Side-chain substitutions in a minibinder against ribosomal protein eL30

A binder for this site on the large ribosomal subunit protein eL30 of Methanococcus maripaludis must fit a chemically mixed surface. Nonpolar side chains on loops and helices lie close to charged groups and exposed backbone, and covering any polar group costs it some of its water. The structures and binding effects described here all come from computation, and none has been measured in the laboratory.

The target sequence is: MRRRSSMDINRAIRVAVDTGNVVLGTKQAIKNIKHGEGQLVIIADNCAKDVREDIFYYTQLSETPVYTHQATSIELGAICGKPFPVSALLVLEPGNSAILNVNNEE

The starting minibinder, of 72 residues, is: PMPDYDKEEFDPGFSKPEKIGIEAFRIRFYALREEYVKNGGDAKTFELTPEQLAEMMKEYYRIAAEEEAKEQ

The predicted pose of the binder on its target:
């Protein structure tokens, strides 16, 4: 099936969690980014300003792309299949998902 | 053999009222997932419907606000 819009980002995130390797939570994400690991950071819409600034600082150093998703942290957690809030997550491996293409909007 | 949701570092900085609301959200989430599994679903495929998510977010905000008022 051909889709005119971009991918279903929520579905892509879920597939990455289920079939890939994804680090959930801001502290764990930043820890891995500092070590140069990870391929994409996804940030919840309500991610705290100082946390968001830290993420941008470290991801600029590591050249890791960042995507700000239009979902609160509780909603992002639910998208990942988790009952807890997720303010940021780091995709180490996308698995069967197309999540790494999220910033390739047309 | 499921590592799960017990990582304490995922979202620091929630207030006590917000944490109470999050716990209520977790309880409801697990109850819905358990019902889904009892009806033959695979827990790994469980997801909230858009309607369930909207209702649970509304309830979260209501609980957090109610708990905030008690601390005043």
């Amino acid at each position: 099936m051909r889709r005119r819009s971009s991918m279903d980002i929520n579905r892509a995130i879920r597939v990455a969690v289920d079939t890939g390797n994804v680090v959930l939570g801001t502290k764990q994400a930043i820890k891995n980014i500092k070590h140069g690991e990870g391929q994409l950071v996804i940030i919840a819409d309500n991610c705290a300003k100082d946390v968001r600034e830290d993420i941008f600082y470290y991801t600029q150093l590591s050249e890791t792309p960042v995507y700000t998703h239009q979902a609160t942290s509780i909603e992002l957690g639910a998208i990942c299949g988790k009952p807890f809030p997720v303010s940021a997550l780091l995709v180490l491996e996308p698995g069967n998902s197309a999540i790494l293409n999220v910033n390739n909007e047309e | 053999p499921m590592p799960d949701y017990d990582k304490e570092e995922f979202d620091p900085g929630f207030s006590k009222p917000e944490k109470i609301g999050i716990e209520a959200f977790r309880i409801r989430f697990y109850a819905l997932r358990e019902e889904y599994v009892k009806n033959g679903g695979d827990a790994k495929t469980f997801e909230l419907t858009p309607e369930q998510l909207a209702e649970m977010m509304k309830e979260y905000y209501r609980i957090a606000a109610e708990e905030e008022a008690k601390e005043q």

In the starting model, the binder's first two helices and nearby loops cover the target loop from Gly81 to Pro85, while its second and third helices meet the target helix bearing Ile74 and Glu75. Each mutant is compared with its parent, the best design up to that point, and its substitutions are carried forward only if it ranks higher.

If the binder is given F25W, it is predicted to bind the target worse. Phe25, in the binder's second helix, rests against target Ile74, whereas the tryptophan mutant cannot be placed on the target with confidence. The larger indole may not fit the space that accommodates a phenyl ring.

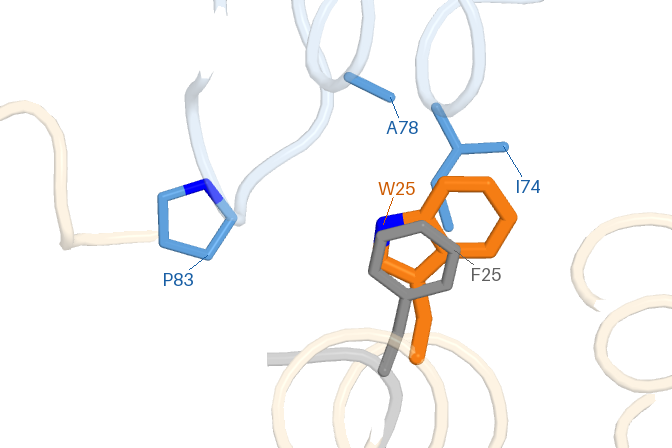
F25W is shown with the old side chain in gray, the new one in orange, and target Ile74, Ala78 and Pro83 in blue. Each close-up shows one of several predicted models, with close polar atoms joined by dashes; a bond that most other predictions lack is treated as absent in the text.

According to the prediction, the D11I/F46D mutant binds worse than the parent. In the parent, Asp11 of the first helix hydrogen bonds to target Ser87, and loop residue Phe46 grazes target Arg14. The mutant yields no reliable complex, and the loss cannot be assigned to either substitution.

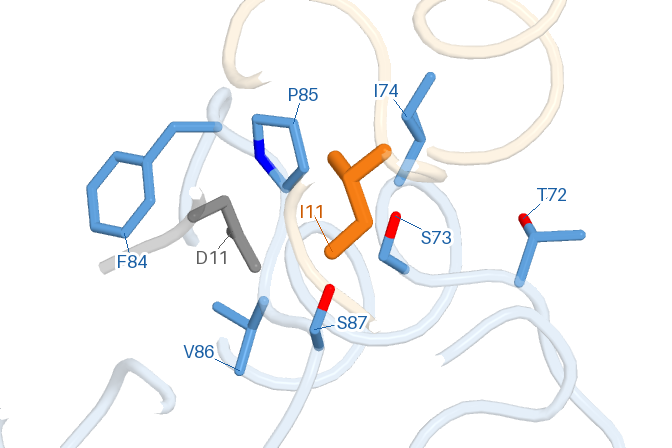
D11I is shown near target Pro85, Val86 and Ser87, with the mutant laid onto the parent's pose.

K7P is predicted to favor complex formation strongly, and this mutant becomes the parent. Neither lysine nor proline at this first-helix position keeps a steady contact with the target, but binder Glu9 now lies against target Gly25 and hydrogen bonds to the backbone of Thr26 and Lys27. Proline restricts the backbone and may thereby orient the helix toward that surface.

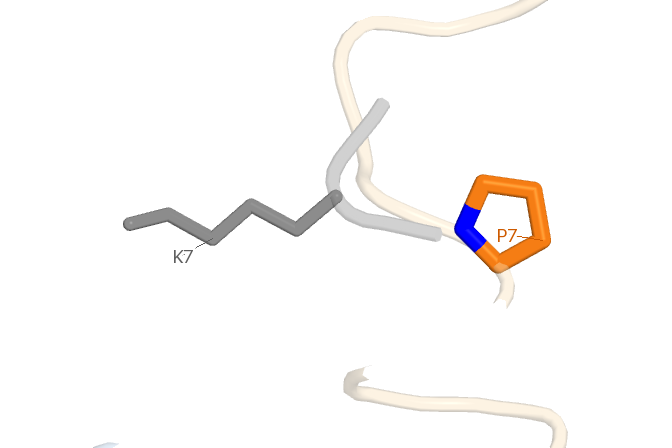
K7P is shown with the old binder laid onto the new pose and no target residue close enough to draw.

Given F10W, the binder is expected to bind less well. Phe10, in the first helix, contacts target Leu24, Gly25, Phe84, Pro85 and Val86. Tryptophan gives up Pro85 and Val86, and the new contacts of binder Glu9 also disappear, suggesting that the bulkier ring displaces this stretch of helix.

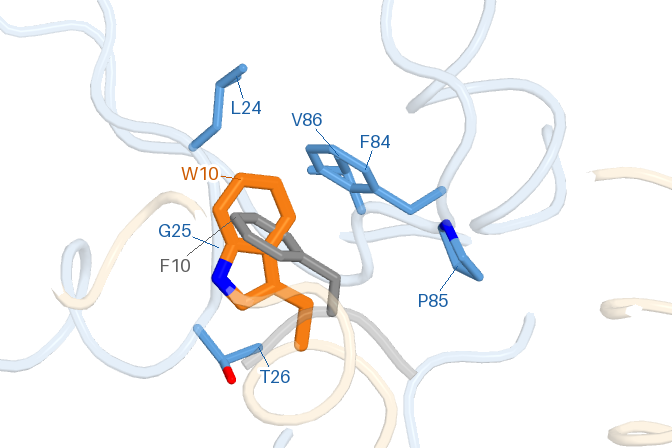
F10W is shown among target Leu24, Gly25, Phe84, Pro85 and Val86.

The F29L mutant is predicted to bind far worse than the parent. Phe29, in the second helix, lies against target Lys82 and Pro83, and with leucine no dependable binding arrangement emerges. Since leucine is also hydrophobic, the breadth and flatness of the ring probably matter here.

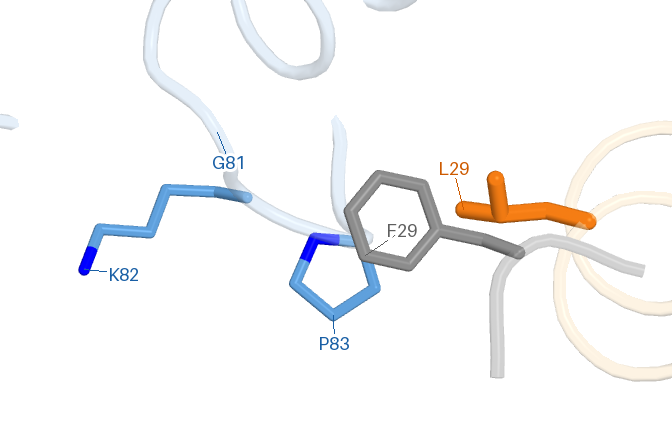
F29L is shown beside target Gly81, Lys82 and Pro83.

Y30I/T45D is computed to favor complex formation, and both substitutions are carried forward. Ile30 keeps the second-helix contact that tyrosine makes with target Pro83, while neighboring binder Phe29 gains a contact with target Ala78. Loop residue 45 only brushes target Arg14 in either form, although aspartate brings a complementary charge. This comparison does not separate the two contributions.

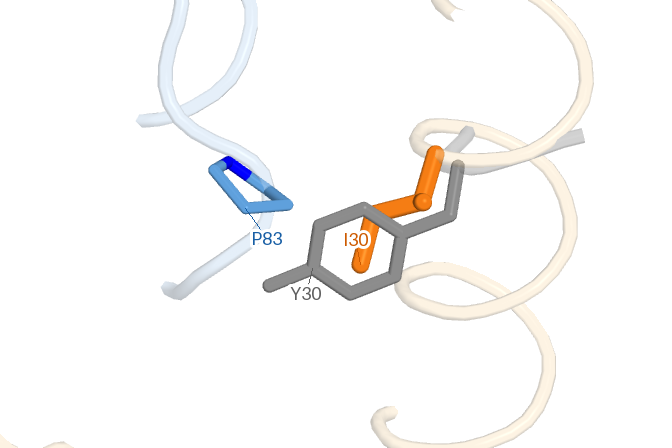
Y30I is shown against target Pro83.

If the binder receives the reversion D45T, it is predicted to bind worse, so Asp45 stays. Contact with target Arg14 remains marginal and does not explain the difference. Because Ile30 is unchanged, the comparison isolates a benefit of aspartate, plausibly an electrostatic attraction to arginine that needs no close contact.

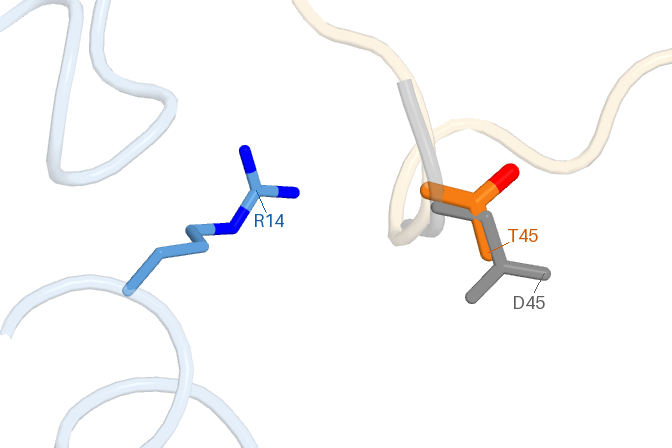
D45T is shown near target Arg14.

By the prediction, the L48F mutant binds less well than the parent. Leu48, in a binder loop, scarcely reaches target Ala78. Phenylalanine settles against it, but the salt bridge between binder Glu47 and target Arg14 is lost. Making room for the ring may shift the loop at a cost greater than the gain in packing.

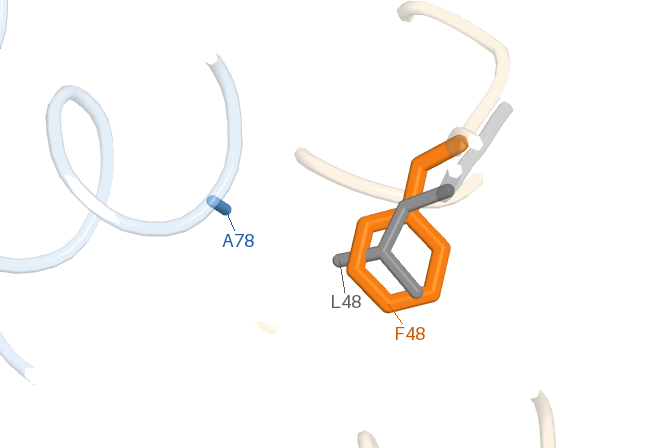
L48F is shown beside target Ala78.

E47Q/Y60R is expected to disfavor complex formation strongly, and the mutant has no well-defined position on the target. Glutamine removes the charge that binder Glu47 pairs with target Arg14, while arginine puts a charge where Tyr60, in the third helix, covers target Ile74. Either change could account for the loss.

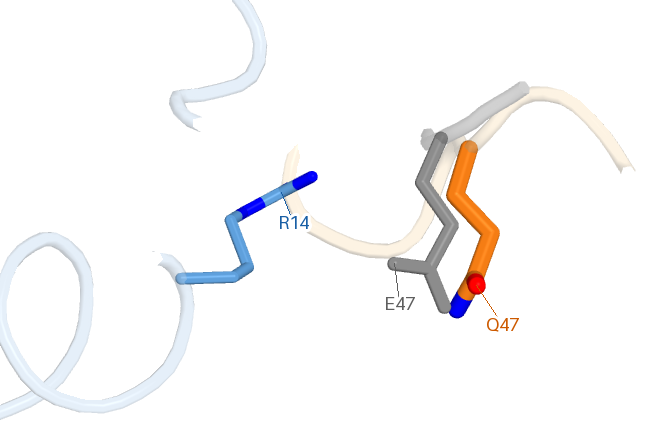
E47Q is shown near target Arg14, with the mutant laid onto the parent's pose.

With F46Q/M57I, the binder is predicted to bind far worse. Binder residue 46 keeps its backbone hydrogen bond to target Arg14. In the third helix, Met57 spans target Ile74 and Glu75, but isoleucine reaches only Glu75, and binder Ile22 also loses Ile74. The shorter, branched side chain may leave Ile74 poorly covered, although a contribution from Gln46 cannot be excluded.

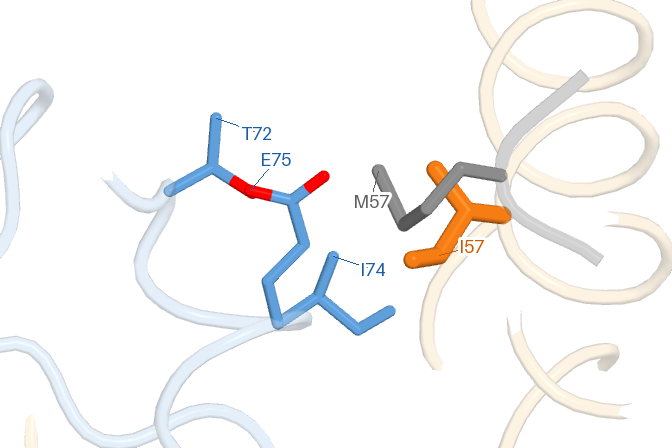
M57I is shown with target Thr72, Ile74 and Glu75.

The F10L/F46Y mutant is computed to bind worse than the parent. In the model of this parent, Phe10 only skims target Thr26, and leucine makes similarly slight contact with target Phe84. Tyr46 preserves the backbone hydrogen bond to target Arg14. These contacts neither explain the decline nor identify the substitution responsible.

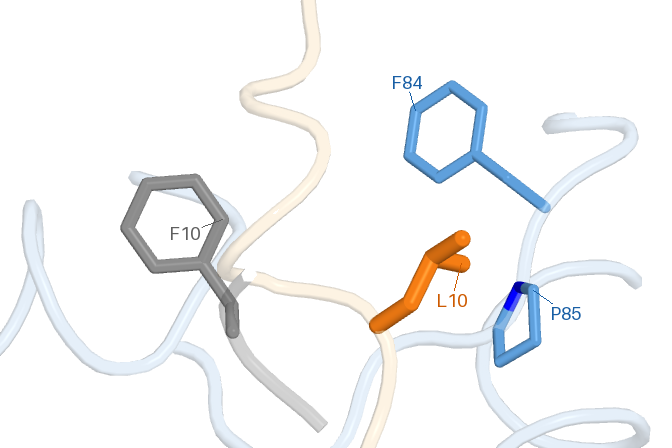
F10L is shown near target Phe84 and Pro85, with the old binder laid onto the new pose.

R26L is predicted to disfavor complex formation by a wide margin. Arg26, in the second helix, rests on target Pro83, and leucine touches both Pro83 and Phe84, so the contacts offer no explanation. Arginine's length or its charged, water-compatible tip may supply something that leucine cannot.

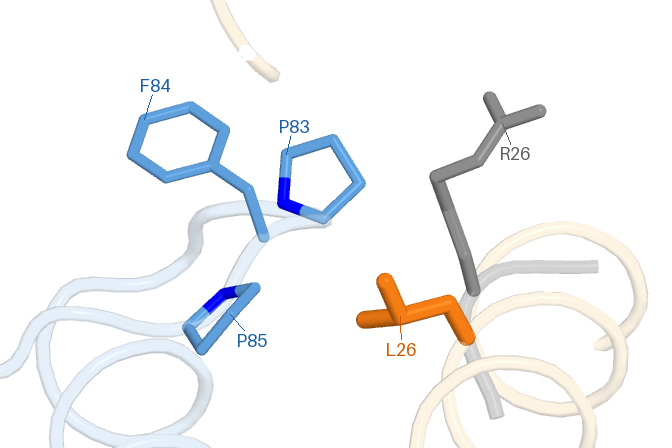
R26L is shown with target Pro83, Phe84 and Pro85.

If the binder carries F46Q/L53K, it is expected to bind far worse. In the parent, the backbone of Phe46 hydrogen bonds to target Arg14, and Leu53 of the third helix lies along target Glu75. Lysine could in principle pair with that glutamate, yet no trustworthy complex results. Lost nonpolar packing is a possible cause, but F46Q, present in both this mutant and F46Q/M57I, may also be responsible.

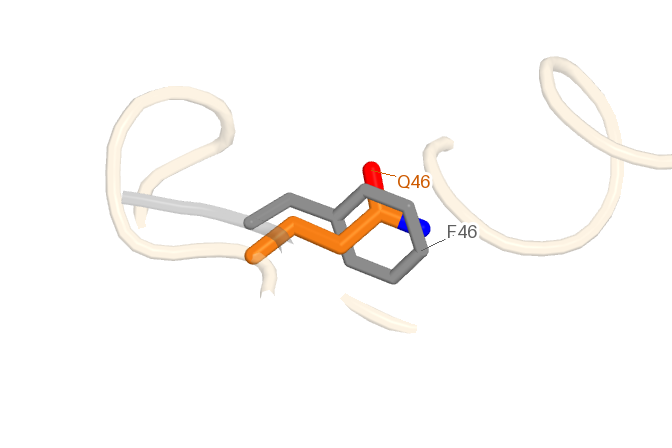
F46Q is shown with no target residue close enough to draw.

According to the prediction, the F10N mutant binds worse than the parent. Where Phe10 has only glancing contact with target Thr26, Asn10 hydrogen bonds to it through the backbone, while binder Phe29 loses target Ala78. The new bonding apparently does not compensate for the ring. Together with the tryptophan and leucine mutants, this suggests a preference for the size and shape of phenylalanine.

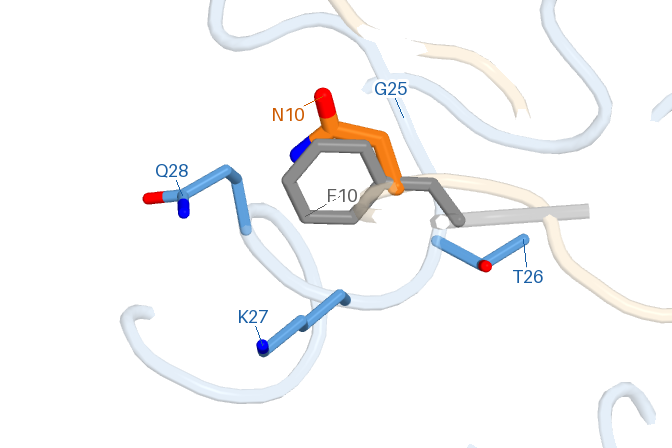
F10N is shown beside target Gly25, Thr26, Lys27 and Gln28.

Y5I is computed to make complex formation much less favorable. Tyr5, in the binder's N-terminal loop, lies across target Phe84 and Pro85, whereas isoleucine hardly reaches Phe84. Aromatic rings pack well against both phenylalanine and proline, and a compact aliphatic side chain probably cannot replace that surface.

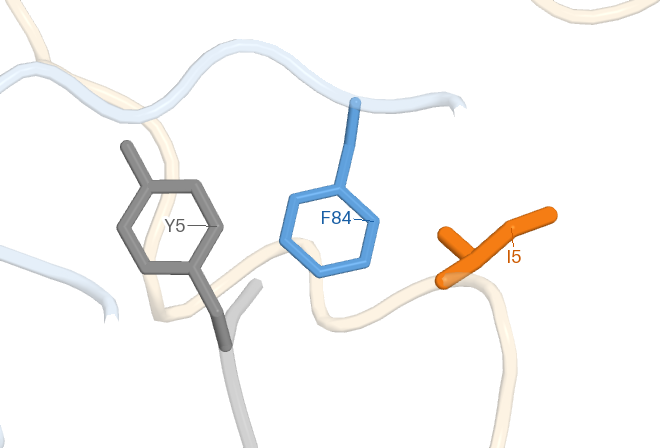
Y5I is shown near target Phe84, with the old binder laid onto the new pose.

Given D11L, the binder is predicted to bind better, and the substitution is kept. Leucine trades the hydrogen bond of Asp11 with target Ser87 for packing against target Pro85. Binder Glu8 gains a backbone hydrogen bond to target Lys27, although binder Glu47 loses its salt bridge to target Arg14. Covering the proline may outweigh the lost polar contacts. The poorer result for D11I/F46D could reflect either Asp46 or the β-branching of isoleucine, which suits a helix less well.

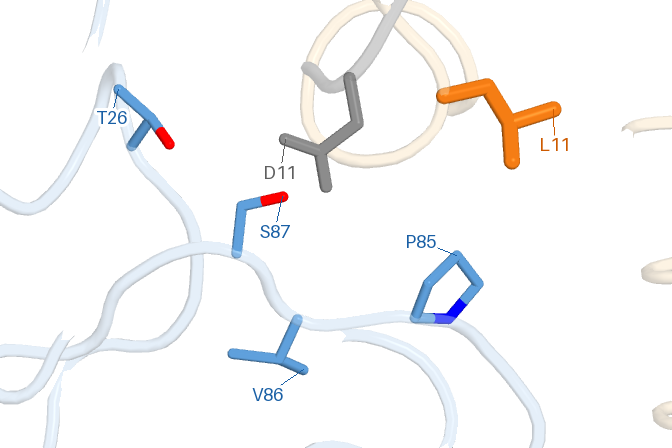
D11L is shown with target Thr26, Pro85, Val86 and Ser87.

The best design overall is K7P/D11L/Y30I/T45D, which has a confidently modelled interface and is predicted to bind far better than the starting design. Its sequence is: PMPDYDPEEFLPGFSKPEKIGIEAFRIRFIALREEYVKNGGDAKDFELTPEQLAEMMKEYYRIAAEEEAKEQ

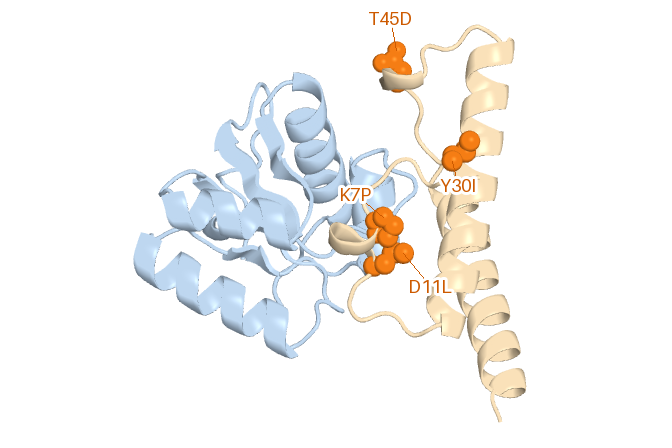
The whole final complex is shown with the target in pale blue, the binder in pale orange, and the side chains that differ from the start as orange spheres.

The predictions favor a binder that covers two patches of eL30 with closely fitted, mostly nonpolar side chains. On the target loop from Gly81 to Val86, these are the binder's aromatic Tyr5, Phe10 and Phe29 and aliphatic Leu11, accompanied by Phe14 and Ile30, with arginine preferred to leucine at position 26. On target Ile74 and Glu75, they are binder Ile22, Phe25, Leu53, Met57 and Tyr60, although only Phe25 is tested alone.

Around these patches, the models favor proline at binder position 7, which appears to help Glu9 hydrogen bond to the target backbone, and an acidic loop facing the target's arginines. In that loop the final design has Asp45, backbone hydrogen bonds from Lys44 and Phe46 to target Arg14, and a salt bridge from Glu47 to target Arg11. The predictions disfavor tryptophan at binder positions 10 and 25, loss of the rings at 5, 10 and 29 and, less certainly, positive charge at 53 or 60, branching at 57 and replacement of Phe46. As L48F and R26L illustrate, an added contact does not by itself improve predicted binding.